Researcher: The target is a DUF2787 family protein from Escherichia coli: MPAHKHRITAVTFNFRDPDYSVERGGYHPVEIRLIHQGDEWCLDYATDFGYVGTVYPELEKIIDISWSQGYVWHYCTGDLPLTEVRALYSLWERNFLSYYASGVYTTRVLWES

The starting minibinder is: NKKKKKKKIIKQLLKNITFALKQLSKIITSPDNFKTKEDHINMIIYWYRILIIIAKKALKLVEEDDDDDEELKKKLEFLIEEFKKNKKKYEKLQ

A model of the two together, with the target as the first chain:
């Protein structure tokens, strides 16, 4: 094994509902990234995506939670008011965990060096 | 200037209410897109929370605006209370 294999610096999880589409709707794709700092794995960001636009719908970020950059942003609100940051994140997290437990996602993992 | 930027932000927030209502309507009318009733209800609750946040943000800016748009203020107050009532209704179904 190479001398640098313990230098894996990040892992990204992609959670996708194969049935999600512009016309059907469904469970939004989710991306969660962790970064290796010291001997610990730390959350970098969690983001979900949705189709927006009426003529040429494309997947765009809907909620973006960045621990590394210190912000929470939503497509419909912009930067979140401080009074709502914790509440919305907690609701989003609870829902994501429920959806994951429902078995709807195909999960892909990318390891980075 | 500051007043023009605030009115532009208010206008965008009102458009975002319309967008979020369209998302919510699609979710409400498409229960078959969700594997469980719980997941369907949770998504509805989430979007009502988003609507409340948008409307409260818009209301704060309208209240800070010197133009004293009382009609818009009352509409936003009404919407916030309706979104809260509906969100609570779905929360009771959990």
């Amino acid at each position: 094994m190479p001398a640098h294999k313990h230098r894996i610096t990040a892992v990204t999880f992609n959670f996708r509902d194969p049935d999600y589409s512009v016309e059907r709707g469904g469970y939004h794709p989710v991306e969660i990234r962790l970064i290796h700092q010291g001997d610990e794995w730390c959350l970098d960001y969690a983001t979900d995506f949705g189709y927006v636009g009426t003529v040429y719908p494309e997947l765009e970020k809907i909620i973006d939670i960045s621990w590394s950059q210190g912000y929470v942003w939503h497509y419909c609100t912009g930067d979140l008011p401080l009074t709502e940051v914790r509440a919305l994140y907690s609701l989003w997290e609870r829902n994501f965990l429920s959806y994951y437990a429902s078995g709807v996602y195909t999960t892909r993992v990318l390891w980075e060096s | 200037n500051k007043k023009k930027k605030k009115k532009k932000i208010i206008k965008q927030l009102l458009k975002n209410i319309t967008f979020a209502l369209k998302q919510l309507s699609k979710i409400i009318t498409s229960p078959d897109n969700f594997k469980t009733k719980e997941d369907h209800i949770n998504m509805i609750i989430y979007w009502y929370r988003i609507l409340i946040i948008i409307a409260k943000k818009a209301l704060k800016l309208v209240e800070e605006d010197d133009d004293d748009d009382e009609e818009l203020k009352k509409k936003l107050e009404f919407l916030i209370e309706e979104f809260k009532k509906n969100k609570k209704k779905y929360e009771k179904l959990q």

Modeller: Every structure and binding outcome here comes from computation, and none is measured.

Researcher: Is L13K+I50A a gain, a loss or neutral for binding?

Modeller: A large predicted loss. The binder's I50, on its second helix, nestles against the target's H74, C76 and L88, while L13, on its first helix, only grazes C76. The mutant has no reliable pose. Alanine probably leaves a hydrophobic gap, though the new lysine may contribute too.

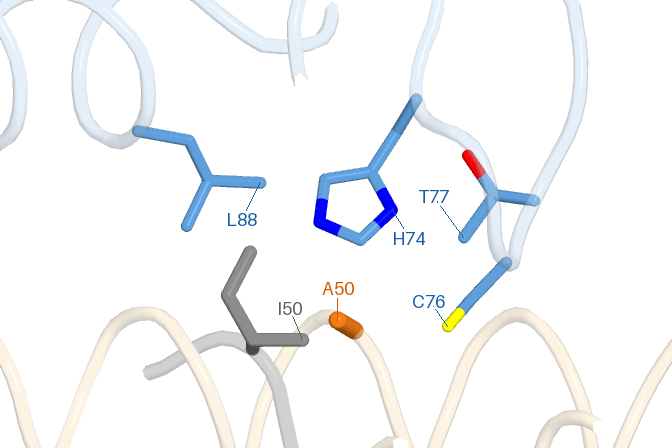
I50A beside target H74, C76, T77 and L88, with the old side chain gray, the new one orange and target residues blue. Dashes in these pictures mark polar contacts in a single prediction; the description keeps to bonds found in a majority of the models.

Researcher: Would N16D bind more weakly than the current lead, or more strongly?

Modeller: Much more weakly, the prediction says. The binder's N16, on the first helix, lies against target C76 and hydrogen-bonds to its backbone. With aspartate, no convincing complex emerges. It has a similar shape but is charged and cannot donate a side-chain hydrogen bond, which suggests the amide matters.

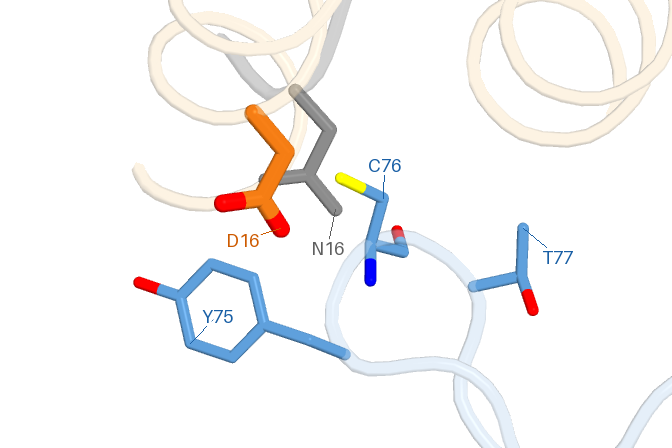
N16D with target Y75, C76 and T77.

Researcher: How is binding affected by D39E+N42M?

Modeller: Negatively, as modelled. Both sit on the binder's second helix. D39 hydrogen-bonds to target Y27, S98 and S102, and of those bonds the longer glutamate keeps only S98, while adding a backbone bond to N95. M42 trades a backbone bond to N95 for contact with target L91 and R94. The binder's loop at 33 to 35 also loses contacts. Glutamate may be too long for this polar cluster, but neither change is isolated.

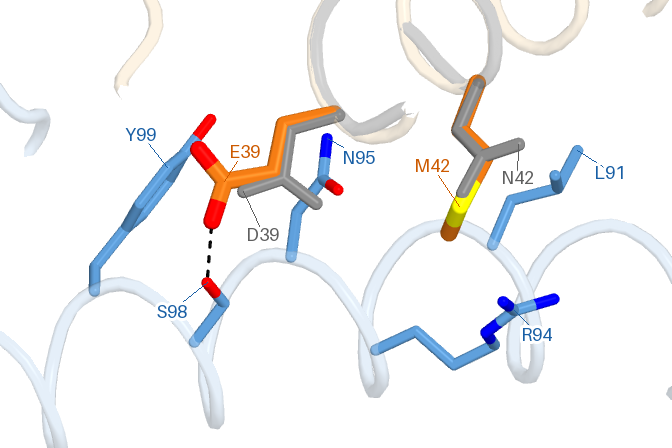
D39E+N42M with target L91, R94, N95, S98 and Y99, the old binder laid onto the new pose.

Researcher: Does N16D+Y46M improve binding?

Modeller: No, predicted binding is far worse. The binder's Y46, midway along the second helix, hydrogen-bonds to target H74 and rests against L88, L91 and W92. Methionine lacks both its ring and its hydroxyl, and the mutant finds no dependable pose. But N16D does that alone, so this says little about Y46M.

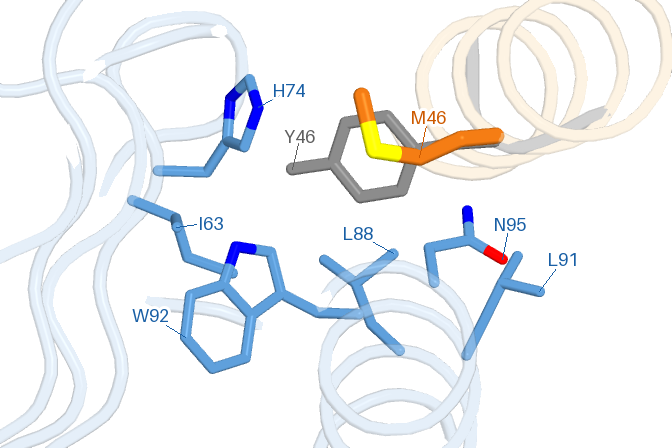
Y46M with target I63, H74, L88, L91, W92 and N95, the mutant laid onto the earlier design's pose.

Researcher: What would you anticipate from L13A+R49N?

Modeller: A decline in predicted binding. The binder's R49, on the second helix, forms a salt bridge with target E84 and lies along L88 and L91. The short, neutral asparagine loses the bridge and hardly reaches the leucines. A13 makes no lasting contact, and binder K57 loses its bond to the backbone of target D79. Since L13 is peripheral, I suspect the missing arginine.

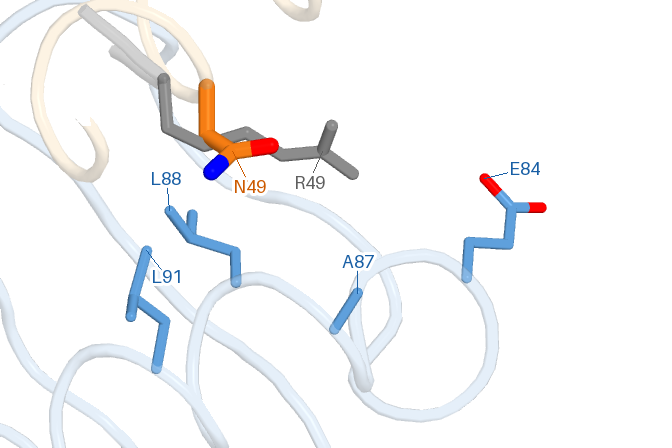
R49N with target E84, A87, L88 and L91.

Researcher: Should I expect N16F to boost binding?

Modeller: No, expect a steep decline in the prediction. Phenylalanine cannot reproduce the asparagine's hydrogen bond to the target's C76 backbone, and the mutant has no trustworthy placement. Both a charged lookalike and a bulky ring fare badly, so the site seems to favor a small, neutral hydrogen-bonding group.

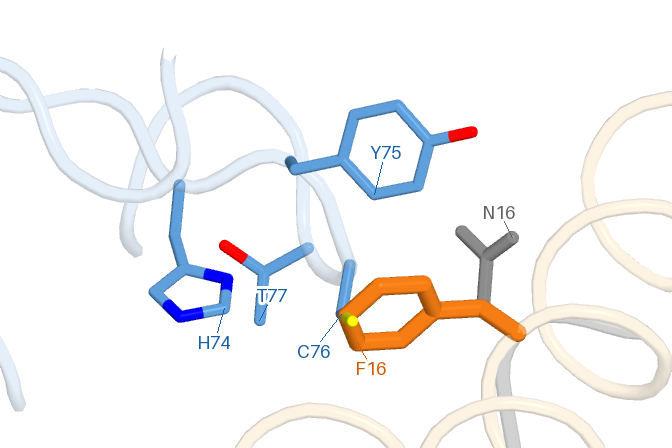
N16F with target H74, Y75, C76 and T77, the mutant laid onto the earlier design's pose.

Researcher: How would you label L13R+A20E: gain, loss or neutral?

Modeller: A large computed loss. The binder's L13 and A20 flank N16 on the first helix, each just brushing target C76, and the mutant has no settled pose. Such faint contacts don't explain the result. Long, charged side chains might disturb the fit around C76, but I can't say which change is responsible.

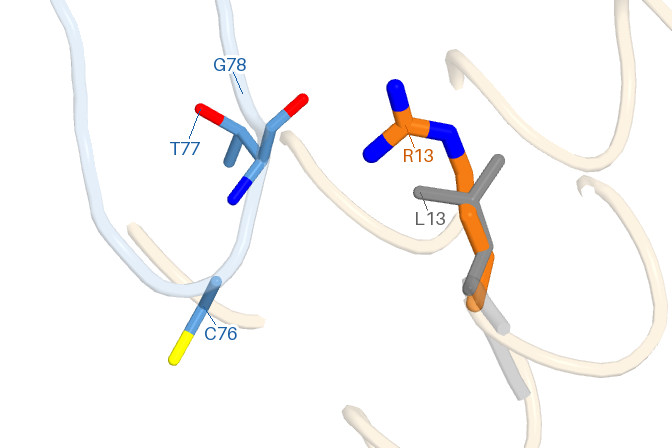
L13R with target C76, T77 and G78, the mutant laid onto the earlier design's pose.

Researcher: Would I50H be weaker or stronger than the current lead?

Modeller: Far weaker, according to the prediction. Histidine puts a polar ring where the binder's isoleucine fits among target H74, C76 and L88, and no credible complex results. Its polarity, its shape or both could be at fault.

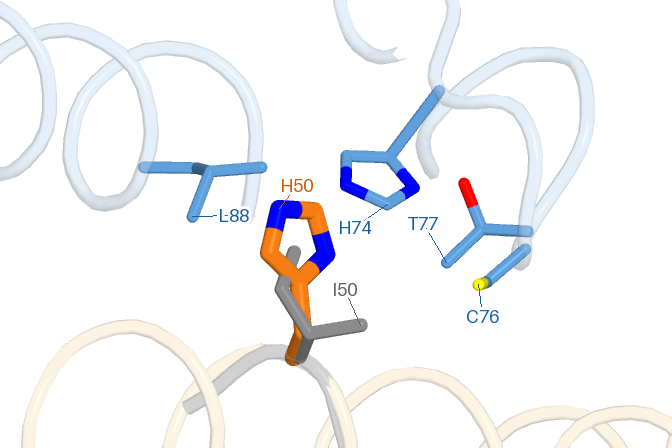
I50H with target H74, C76, T77 and L88, the mutant laid onto the earlier design's pose.

Researcher: How does I50F affect binding?

Modeller: Very negatively, in the model. Phenylalanine is hydrophobic, yet the pose is again uncertain, so greasiness alone seems insufficient. Taken with histidine, and less cleanly alanine, this suggests the space by target H74, C76 and L88 suits a medium-sized, branched side chain.

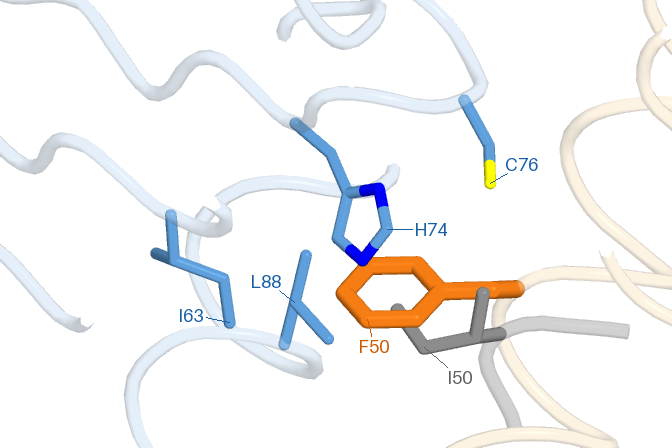
I50F with target I63, H74, C76 and L88.

Researcher: Does D39Y+M43Q improve binding?

Modeller: No, it makes predicted binding much worse. The binder's Y39 leans on target S98, Y99 and S102 and bonds to the S98 backbone, but gives up the aspartate's bonds to Y27 and S102. A helical turn away, M43 lies against target Y99 and bonds to it through the backbone, whereas Q43 has just a hydrogen bond there. Binder N42 also loses its bond to target N95. Both mutants that enlarge D39 fall behind, hinting that short is better, though each carries another change.

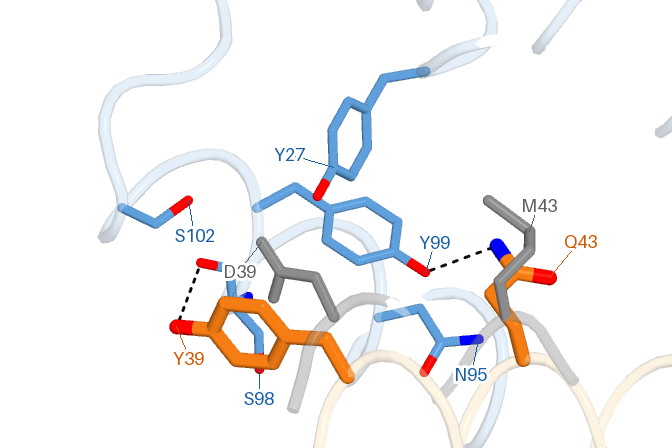
D39Y+M43Q with target Y27, N95, S98, Y99 and S102.

Researcher: What outcome would you anticipate for N42I?

Modeller: Essentially no change in predicted binding, so the starting design remains the current lead. Isoleucine replaces a backbone bond to target N95 with contact against L91, R94 and N95. Binder E38 gains a salt bridge to target R94, while binder N33 and F34 lose hold of target R24 and Y27. These may cancel out. This tolerance at 42 points tentatively to D39E as the cost in D39E+N42M.

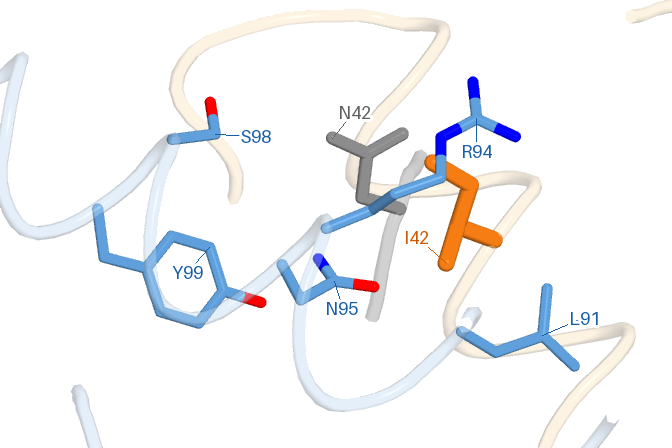
N42I with target L91, R94, N95, S98 and Y99.

Researcher: Should I expect a boost from F19Y+Q94E?

Modeller: No, the prediction is a decline. The binder's F19, on the first helix, sits against target V52, Y75 and C76. Tyrosine keeps those contacts and adds a hydrogen bond to the Y51 backbone. At the binder's C-terminus, E94 turns a glancing contact with target R94 into a salt bridge. Binder N42 also bonds to R94, though binder W47 loses contact with target C76. The contacts don't readily explain the decline, but extra polar bonds evidently guarantee nothing.

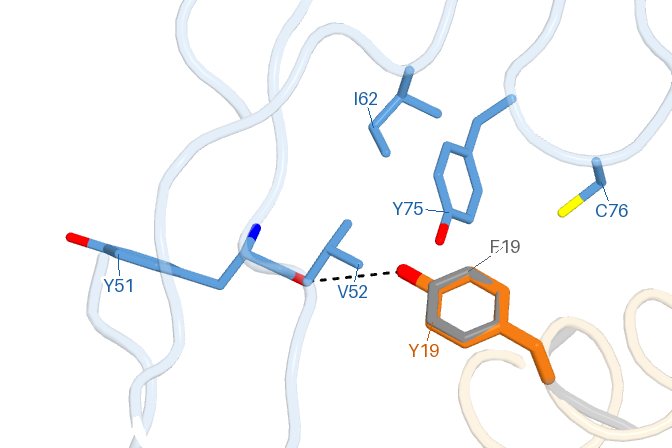
F19Y with target Y51, V52, I62, Y75 and C76.

Researcher: Is Y46E+I54K a gain, a loss or neutral?

Modeller: A large predicted loss. Both changes put charge on the second helix's binding face, where Y46 meets target H74, L88, L91 and W92, and I54 touches C76. The mutant cannot be placed with confidence. Burying charge against a largely nonpolar surface is a plausible cause, and either change could be responsible.

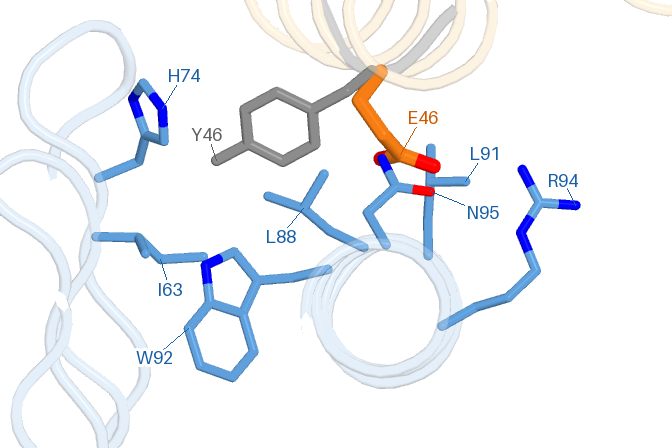
Y46E with target I63, H74, L88, L91, W92, R94 and N95, the mutant laid onto the earlier design's pose.

Researcher: Would M43E bind more weakly or more strongly than the current lead?

Modeller: More strongly, the model predicts, and this mutant becomes the current lead. Methionine's nonpolar contact and backbone bond with target Y99 give way to a side-chain hydrogen bond, and a carboxylate is a good acceptor for a tyrosine hydroxyl. Glutamine also bonds to Y99, but D39Y may mask any benefit in that mutant. The explanation is incomplete, since binder Y46 loses its links to target H74 and L91, and binder I50 its contact with C76.

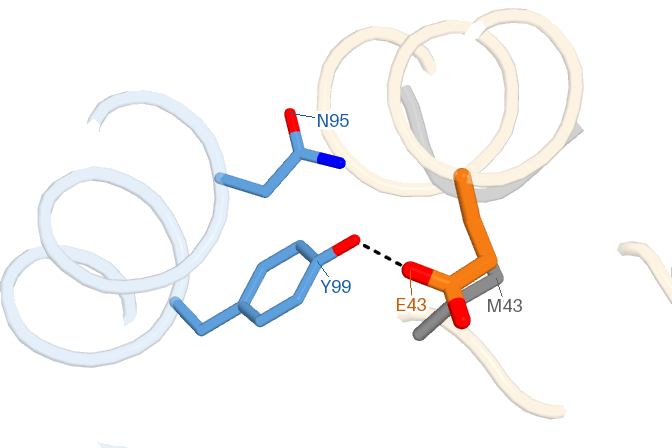
M43E with target N95 and Y99.

Researcher: With M43E in place, how is binding affected by N33T+R49W?

Modeller: Negatively, in the prediction. In the loop between the binder's first and second helices, T33 still touches and hydrogen-bonds to target R24, now through its own backbone. W49 covers target A87, L88 and L91 but cannot form the salt bridge with E84. Binder K26 gains bonds to the target backbone at V22 and E23, while binder I53 loses contact with L88. Both mutants lacking R49 decline, which suggests its charge matters, though neither isolates it.

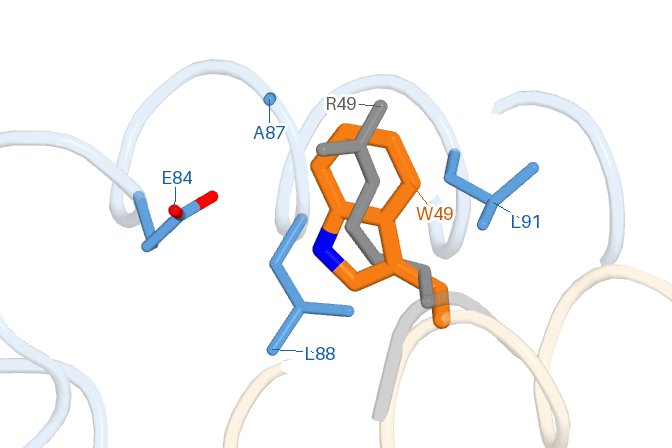
R49W with target E84, A87, L88 and L91.

Researcher: Does K35P+I54A improve binding?

Modeller: Yes, predicted binding improves, and both changes join M43E in the current lead. The binder's loop residue K35 hydrogen-bonds to target Y27 and S102. Proline gives up those bonds and tucks against Y27, Y99 and S102. The loop's contacts shift: binder N33 moves from target R24 to a backbone bond with Y27, and F34 from Y27 to Y99. A54 only skims target C76 and T77, and binder N16 gains a bond to the Y75 backbone. Proline may steady the loop, or alanine may let the helices settle better, but the credit can't be divided.

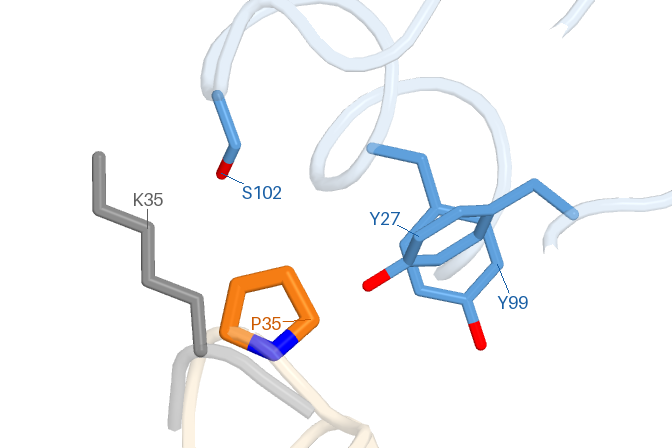
K35P with target Y27, Y99 and S102, the old binder laid onto the new pose.

Researcher: Which design is best overall?

Modeller: The one carrying K35P+M43E+I54A. It is predicted to bind far better than the start, with a confidently modelled interface that again includes the bond from binder Y46 to target H74. Its sequence is: NKKKKKKKIIKQLLKNITFALKQLSKIITSPDNFPTKEDHINEIIYWYRILIIAAKKALKLVEEDDDDDEELKKKLEFLIEEFKKNKKKYEKLQ

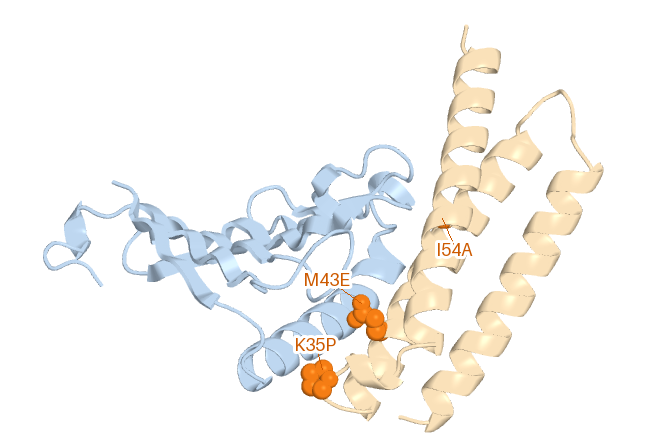
The whole final complex, with the target pale blue, the binder pale orange and side chains that differ from the start as orange spheres.

Researcher: What does this target want from a binder?

Modeller: The predictions most clearly favor a small, neutral amide at binder position 16, bonding to the target backbone at Y75 and C76, and isoleucine at 50, fitting among target H74, C76 and L88. Less directly, they favor aromatic F19 and Y46 on the neighboring hydrophobic surfaces, and R49 opposite target E84. Around target N95, S98 and Y99, they favor glutamate at binder position 43 and probably a short aspartate at 39. Proline at 35 and alanine at 54 are favored as a pair, while 42 tolerates isoleucine.

They disfavor aspartate or phenylalanine at 16 and aromatic rings at 50. With less certainty, they argue against enlarging D39, removing R49's charge, or adding charges to the binder face that covers the target's C76 and L88.